Engineer: A lone glutamate borders a mostly hydrophobic site on our target, the putative Nudix hydrolase NudL from Synergistales.

The target sequence is: MTADGPGKSAVLVPFFPGPDGPELLFLRRSATLRHHAGEICFPGGMREPGDFGPVSTALRETAEETGIGPECVETLGILEPEYAVVSGVAVFPVVGLVSRFKPADLDLSSGETEGACFAGVDRFSDVPVTKTVEVRGTLHEYPEYRLENGWIIWGVTARILRRVLGSLKGGMC

The starting minibinder, 79 residues long, is: MLRAEPVFEDGKLKLRIYDEDGNFIAELDEEEMENLHLLDGVDLYIIARILFPFGMTATFKVRIGGKIYEIRITSKKAR

Predicted starting complex, target first:
């Protein structure tokens, strides 16, 4: 972990109990934000002074964006980072289990988030559409996932999601 | 194919591993699970912990010592 190079960020990959198995929470970024407006993402953001690493970043941002306090989150581990193509920002996925928090208590009043959606792990396609984009001579491959409410997950968020889903769903019968 | 069951004992998650005939082979603690990785780099502890409260069944390919093993994990739904 160093301070040199492109900025660092973390997201919480937040599993919730659902009636048919684990569910993940996604947020829709505000249309008024300068970057990534309207994109579907996990809760999270850039590292700030006072953070002690990816876990503290992910939990702080999650609390700010959703009202889910860190005491509701059992952190399970940190995955290898994914990198934003243009900026090079490292995105550290922090996997967590959320308990003792009711979805109705989500607080999206921060102004950075204009919507939230829970999606059951079992509702995602096992074989998502894959798109390839060339940036600076390097090919980048992204899956694309469509939620039942019409939201589309793509980019770095989709790569993180594919890795988590692939592990979790890879042997599900 | 090996079969596995996540269980909580003394506040710790463990993974009990059985052969196809149901004979006990081994029990992994949390540290041992964290050191075993699926082919995509997600460690076994993360998967077992997620499955434990939901009563799900899943099969994974796990790398141990350079060999790839197939493990079917079945958890009982938490109460």
């Amino acid at each position: 972990m160093t301070a040199d190079g492109p900025g660092k960020s973390a997201v919480l990959v937040p599993f919730f109990p659902g009636p048919d198995g684990p569910e993940l929470l996604f947020l829709r970024r505000s249309a008024t934000l300068r970057h990534h407006a309207g994109e579907i993402c996990f809760p999270g953001g850039m590292r700030e002074p006072g953070d002690f690493g990816p876990v503290s970043t992910a939990l702080r941002e999650t609390a700010e964006e959703t009202g889910i306090g860190p005491e509701c989150v059992e952190t399970l581990g940190i995955l290898e980072p994914e990198y934003a193509v243009v900026s090079g920002v490292a995105v550290f996925p922090v996997v967590g289990l959320v308990s003792r928090f009711k979805p109705a208590d989500l607080d999206l009043s921060s102004g950075e988030t204009e919507g939230a959606c829970f999606a059951g792990v079992d509702r995602f396609s096992d074989v998502p559409v894959t798109k390839t984009v060339e940036v600076r001579g390097t090919l980048h491959e992204y899956p694309e996932y469509r939620l039942e409410n019409g939201w589309i997950i793509w980019g770095v968020t989709a790569r993180i999601l594919r890795r988590v889903l692939g592990s979790l769903k890879g042997g599900m019968c | 194919m090996l079969r596995a069951e996540p269980v909580f004992e003394d506040g710790k998650l463990k993974l009990r591993i059985y052969d196809e005939d149901g004979n006990f082979i081994a029990e992994l603690d949390e540290e041992e699970m964290e050191n075993l990785h699926l082919l995509d780099g997600v460690d076994l502890y993360i998967i077992a912990r997620i499955l434990f409260p939901f009563g799900m069944t899943a099969t994974f390919k796990v790398r141990i010592g350079g060999k790839i093993y197939e493990i079917r994990i079945t958890s009982k739904k938490a109460r």

Analyst: Every structure and every effect on binding here is a computed prediction, not a measurement. Each variant is compared with the parent sequence, meaning the best binder so far, and only improvements carry forward.

Engineer: What would you expect R49K to do to binding strength?

Analyst: Probably weaken it. Arg49, in the binder's second helix, forms a salt bridge with target Glu74 and rests against Leu76 and Leu97. Lysine keeps the charge with less reach, but this variant has no reliable placement on the target, so the cause is unclear.

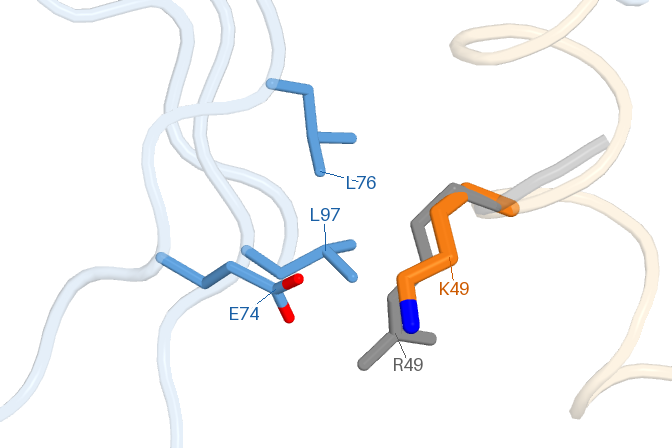
R49K, with the old side chain gray, the new one orange, and target Glu74, Leu76 and Leu97 blue. Dashes in these pictures mark polar contacts in a single prediction; the discussion ignores those that don't recur across predictions.

Engineer: Should I expect I46G/R72D to leave binding intact, or change it?

Analyst: Expect a large change for the worse. In the parent, helical Ile46 meets target Leu76 and Val95, while binder Arg72, on a strand, grazes target Cys173. The variant's pose is uncertain. Glycine removes a hydrophobic side chain and may loosen the helix, though the charge reversal could also contribute.

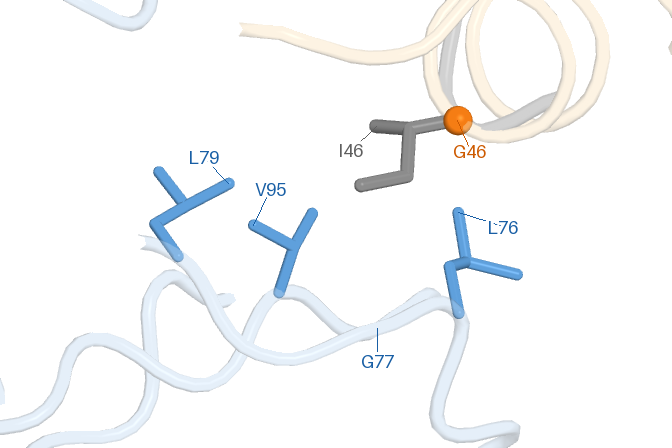
I46G, overlaid on the parent's pose, near target Leu76, Gly77, Leu79 and Val95.

Engineer: In what direction, if any, would P53T move binding?

Analyst: Sharply upward, by prediction. Pro53, in the binder's second helix, has no consistent partner, whereas threonine reaches target Leu97. Binder Phe54 gains target Phe15 and Leu97, and binder Val42 gains target Leu79, although some contacts go, including binder Ile47 with target Leu168. Removing proline may let the helix settle more favorably. P53T joins the parent sequence.

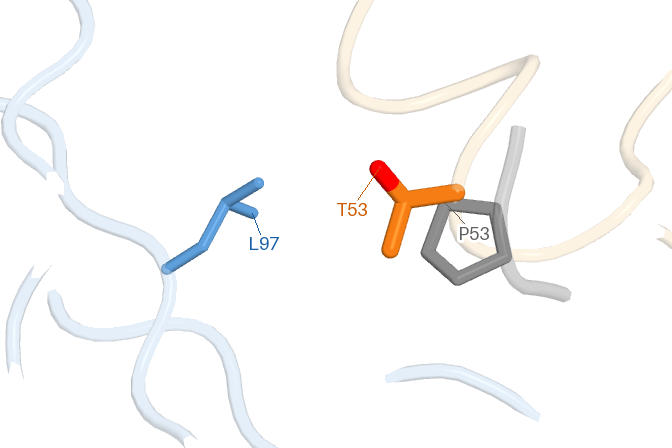
P53T beside target Leu97.

Engineer: What consequence does M56Y have for binding?

Analyst: Predicted binding becomes much weaker. Methionine and tyrosine at this binder loop position both lie against target Pro22, but binder Tyr45 loses target Leu76. Perhaps the rigid ring fits less easily than flexible methionine and shifts the binder.

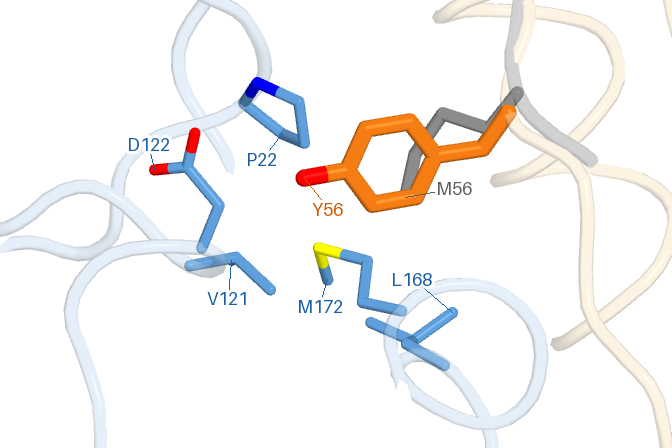
M56Y among target Pro22, Val121, Asp122, Leu168 and Met172.

Engineer: What's the binding verdict on L38Q/I50K?

Analyst: Unfavorable: far weaker predicted binding. The parent's loop residue Leu38 touches target Ser167, and its helical Ile50 nestles among target Phe15, Leu76 and Leu168. No dependable pose emerges for the variant. Burying lysine's charge among those nonpolar groups is a plausible cost, but the two substitutions aren't separated.

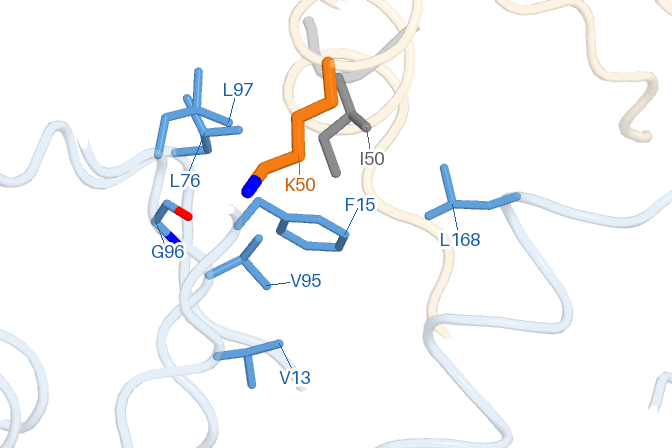
I50K, superimposed on the parent's pose, with target residues including Phe15, Leu76 and Leu168.

Engineer: What would you expect from D43P, if anything?

Analyst: Probably stronger binding. Asp43, in the loop before the binder's second helix, makes no lasting contact. Proline only brushes target Leu79, but binder Ile47 regains target Leu168. Proline may steady the loop, or losing a charge near a hydrophobic surface may help. D43P is carried forward.

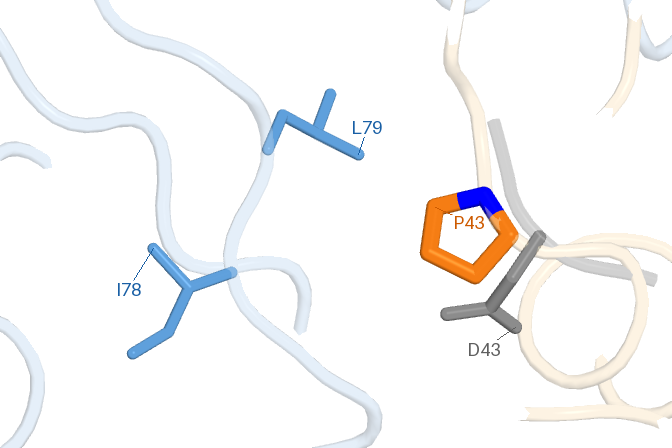
D43P near target Ile78 and Leu79.

Engineer: Would R49P/A58G leave binding intact?

Analyst: No, it is predicted to become much worse. Binder Pro49 retains target Leu76 but gives up Leu97 and the Glu74 salt bridge. On the binder's fourth strand, Ala58 leans on target Leu168, while glycine merely skims Gly171. Binder Val42 adds target Arg163 and Ser167. Lost charge pairing, proline within a helix and a more flexible strand could each matter.

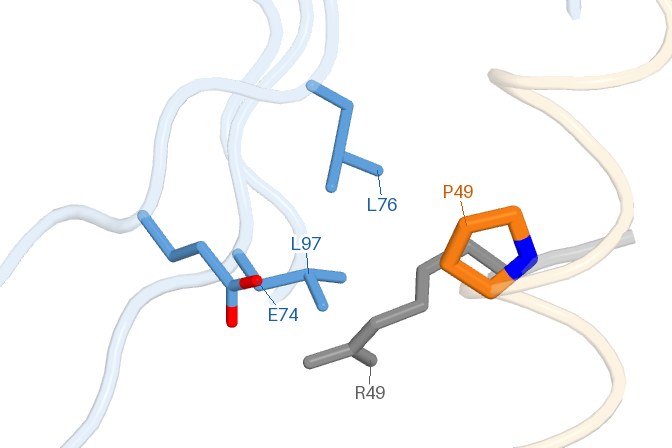
R49P facing target Glu74, Leu76 and Leu97.

Engineer: Which way would I50L/T53I move binding?

Analyst: Downward, as modelled. Binder Leu50 keeps isoleucine's target partners, Phe15, Leu76 and Leu168, and adds Leu97. However, binder Ile53 hardly reaches that leucine, binder Arg49 loses it, and binder Ile47 loses target Leu168. This suggests that shape matters on this helix face as well as hydrophobicity, though neither substitution is isolated.

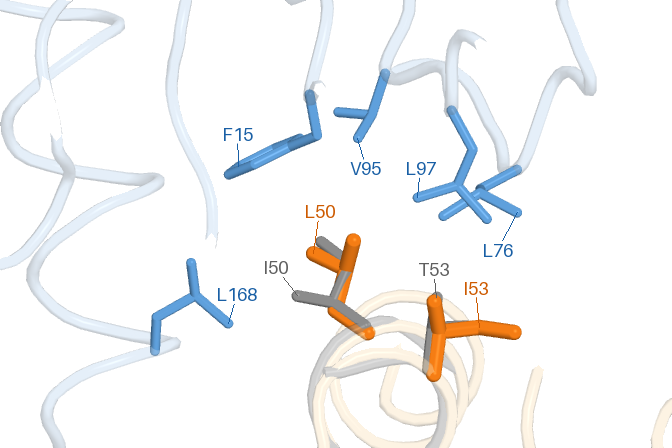
I50L/T53I with target Phe15, Leu76, Val95, Leu97 and Leu168.

Engineer: What follows for binding from A58L?

Analyst: Computed binding becomes weaker. The binder's small Ala58 fits against target Leu168, while leucine meets Lys169 and Gly170 instead. Binder Arg49 and Ile50 lose target Leu97 and Leu76, respectively, so the extra bulk may nudge the helix out of place.

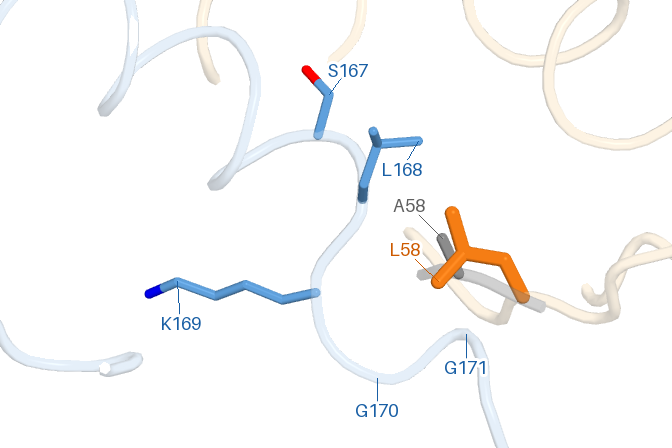
A58L alongside the target stretch from Ser167 to Gly171.

Engineer: What's the verdict on T57V/A58S?

Analyst: Indifferent: no real change is predicted. On the binder's fourth strand, Thr57 has only a glancing contact with target Leu168, and valine has no regular partner. Binder Ser58 exchanges alanine's nonpolar contact for hydrogen bonds to the target backbone at Leu168 and Gly170. A small polar residue seems tolerable here. The parent sequence stays.

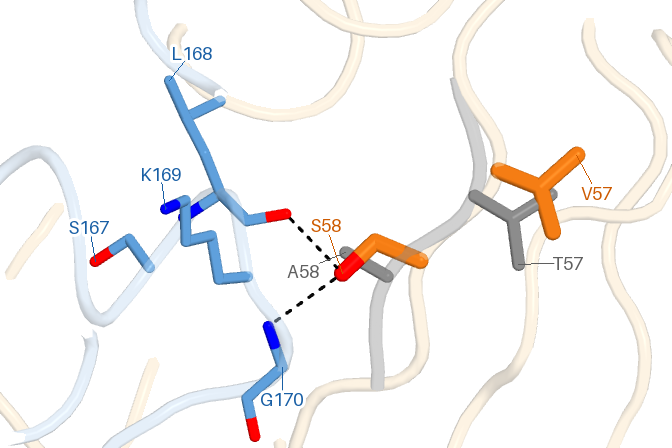
T57V/A58S beside target Ser167, Leu168, Lys169 and Gly170.

Engineer: What would you expect I47S/M56L to do to binding?

Analyst: Probably nothing. The binder's helical Ile47 lies across target Ser167 and Leu168, whereas serine hydrogen-bonds to the Ser167 backbone. Binder Leu56 preserves methionine's contact with target Pro22. Binder Asp40 loses a hydrogen bond to target Ser167, but binder Val42 and Phe60 pick up that residue, so gains and losses may cancel.

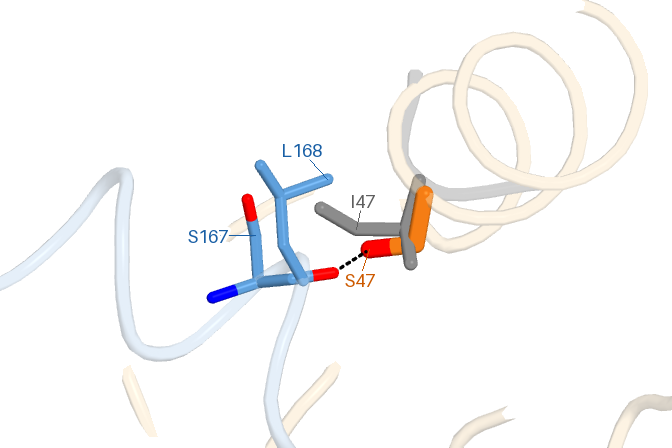
I47S next to target Ser167 and Leu168.

Engineer: Should V42K/F54V preserve binding, or change it?

Analyst: Change it, greatly for the worse, according to the prediction. The parent's loop residue Val42 touches target Leu79, and its helical Phe54 sits among target Phe15, Phe16, Pro17, Pro22 and Leu97. The variant cannot be placed with confidence. Valine probably underfills the ring's space, and lysine may suit a leucine neighbor poorly.

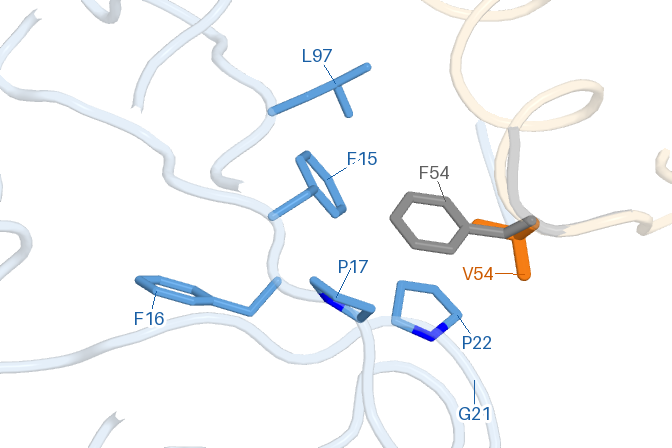
F54V, overlaid on the parent's pose, with target residues including Phe15, Pro17, Pro22 and Leu97.

Engineer: In what direction would V42F/F54I move binding?

Analyst: Steeply downward, as computed, again with no trustworthy pose. Both replacements are hydrophobic, so that property alone appears insufficient. Isoleucine cannot reproduce the flat ring of binder Phe54, and phenylalanine might crowd target Leu79. Either could be responsible.

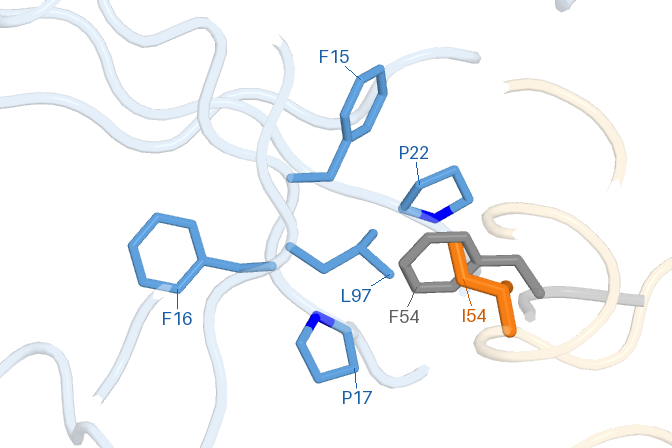
F54I among target Phe15, Phe16, Pro17, Pro22 and Leu97.

Engineer: What consequence does I46Y have?

Analyst: Modelled binding becomes far weaker. Tyrosine keeps isoleucine's target partners Leu76 and Val95 and trades Gly77 for Leu79. Meanwhile, target Ser167 loses its contact with binder Leu38 and its hydrogen bond with binder Asp40, and binder Ile47 leaves target Leu168. The larger ring may wedge the binder away from that target helix.

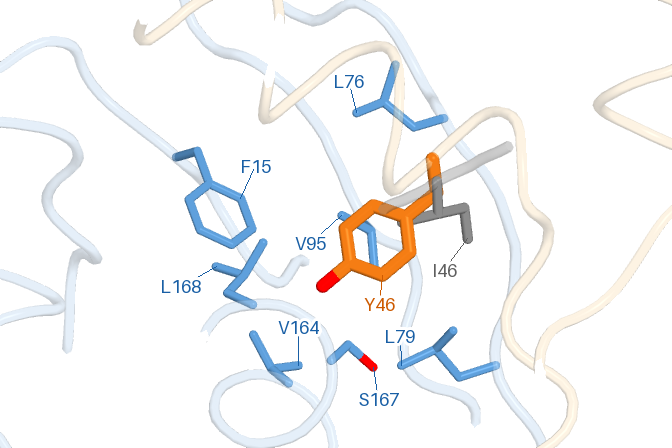
I46Y with surrounding target residues including Leu76, Leu79, Val95 and Leu168.

Engineer: What's the binding verdict on L38T/R49K?

Analyst: Favorable: stronger predicted binding, and both substitutions enter the parent sequence. Binder Lys49 keeps arginine's salt bridge to target Glu74 and its contacts with Leu76 and Leu97. Binder Thr38 touches target Ser167 more lightly than leucine; binder Phe60 gains that serine, while binder Asp40 loses its hydrogen bond to it. These contacts don't clearly explain the gain. Since R49K alone fares worse in the starting design, the difference may lie in L38T or in the background of P53T and D43P.

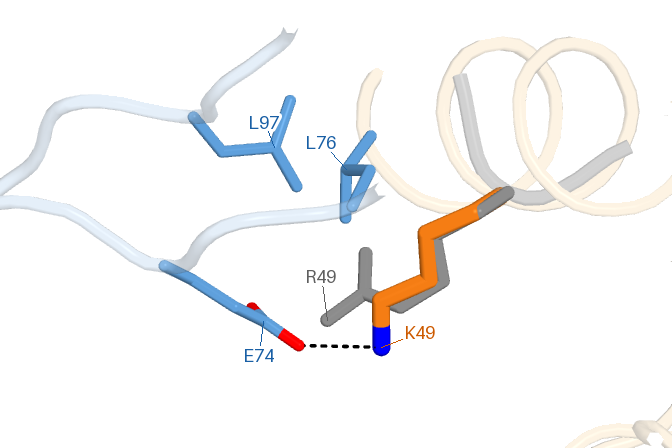
R49K opposite target Glu74, Leu76 and Leu97.

Engineer: What would you expect I47W to do to binding strength?

Analyst: Probably weaken it greatly. Tryptophan keeps isoleucine's target partners Ser167 and Leu168 and adds Val164, and binder Asp40 recovers its hydrogen bond to target Ser167. The contacts don't account for the drop, though such a large ring may strain the fit between helices.

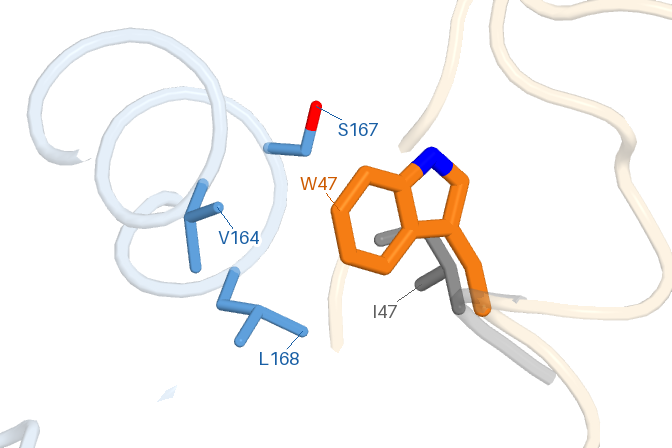
I47W against target Val164, Ser167 and Leu168.

Engineer: Should I expect T59I to leave binding intact, or change it?

Analyst: Expect it to stay intact. Thr59, on the binder's fourth strand, skims target Gly170 and Gly171. Isoleucine sits more firmly against Gly171, but a glycine loop presumably offers little hydrophobic surface to bury. The substitution isn't kept.

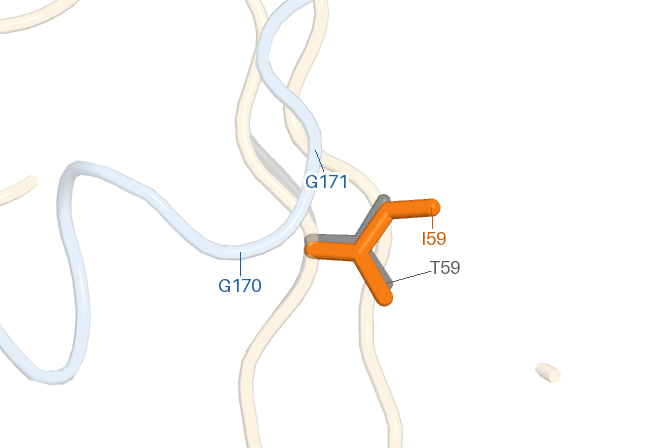
T59I near target Gly170 and Gly171.

Engineer: Which design ranks best overall?

Analyst: The one carrying L38T/D43P/R49K/P53T, which has a confidently modelled interface and far better predicted binding than the start.

Its sequence is: MLRAEPVFEDGKLKLRIYDEDGNFIAELDEEEMENLHTLDGVPLYIIAKILFTFGMTATFKVRIGGKIYEIRITSKKAR

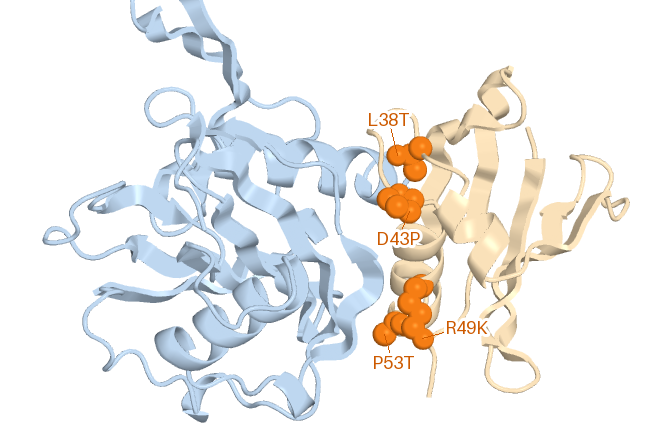
The whole final complex, with the target pale blue, the binder pale orange and side chains that differ from the start as orange spheres.

Engineer: So what does this target want from a binder?

Analyst: The predictions favor a helix with a closely fitted hydrophobic face. Binder Ile46 covers target Leu76 and Val95, binder Ile50 meets target Phe15, Leu76 and Leu168, and binder Phe54 sets an aromatic ring among target Phe15, Pro17, Pro22 and Leu97. A positive side chain at binder position 49 pairs with target Glu74, with the choice of arginine or lysine apparently depending on context.

On the binder, they also favor threonine over proline at helix position 53, proline at loop position 43, a non-aromatic hydrophobe at 56 and a small residue at 58. Positions 57 and 59 look more tolerant. They disfavor bulky rings at 46, 47 and 56, and leucine at 58. From paired substitutions only, they also argue against glycine at 46, proline at 49, a charge at 50 and smaller branched residues at 54.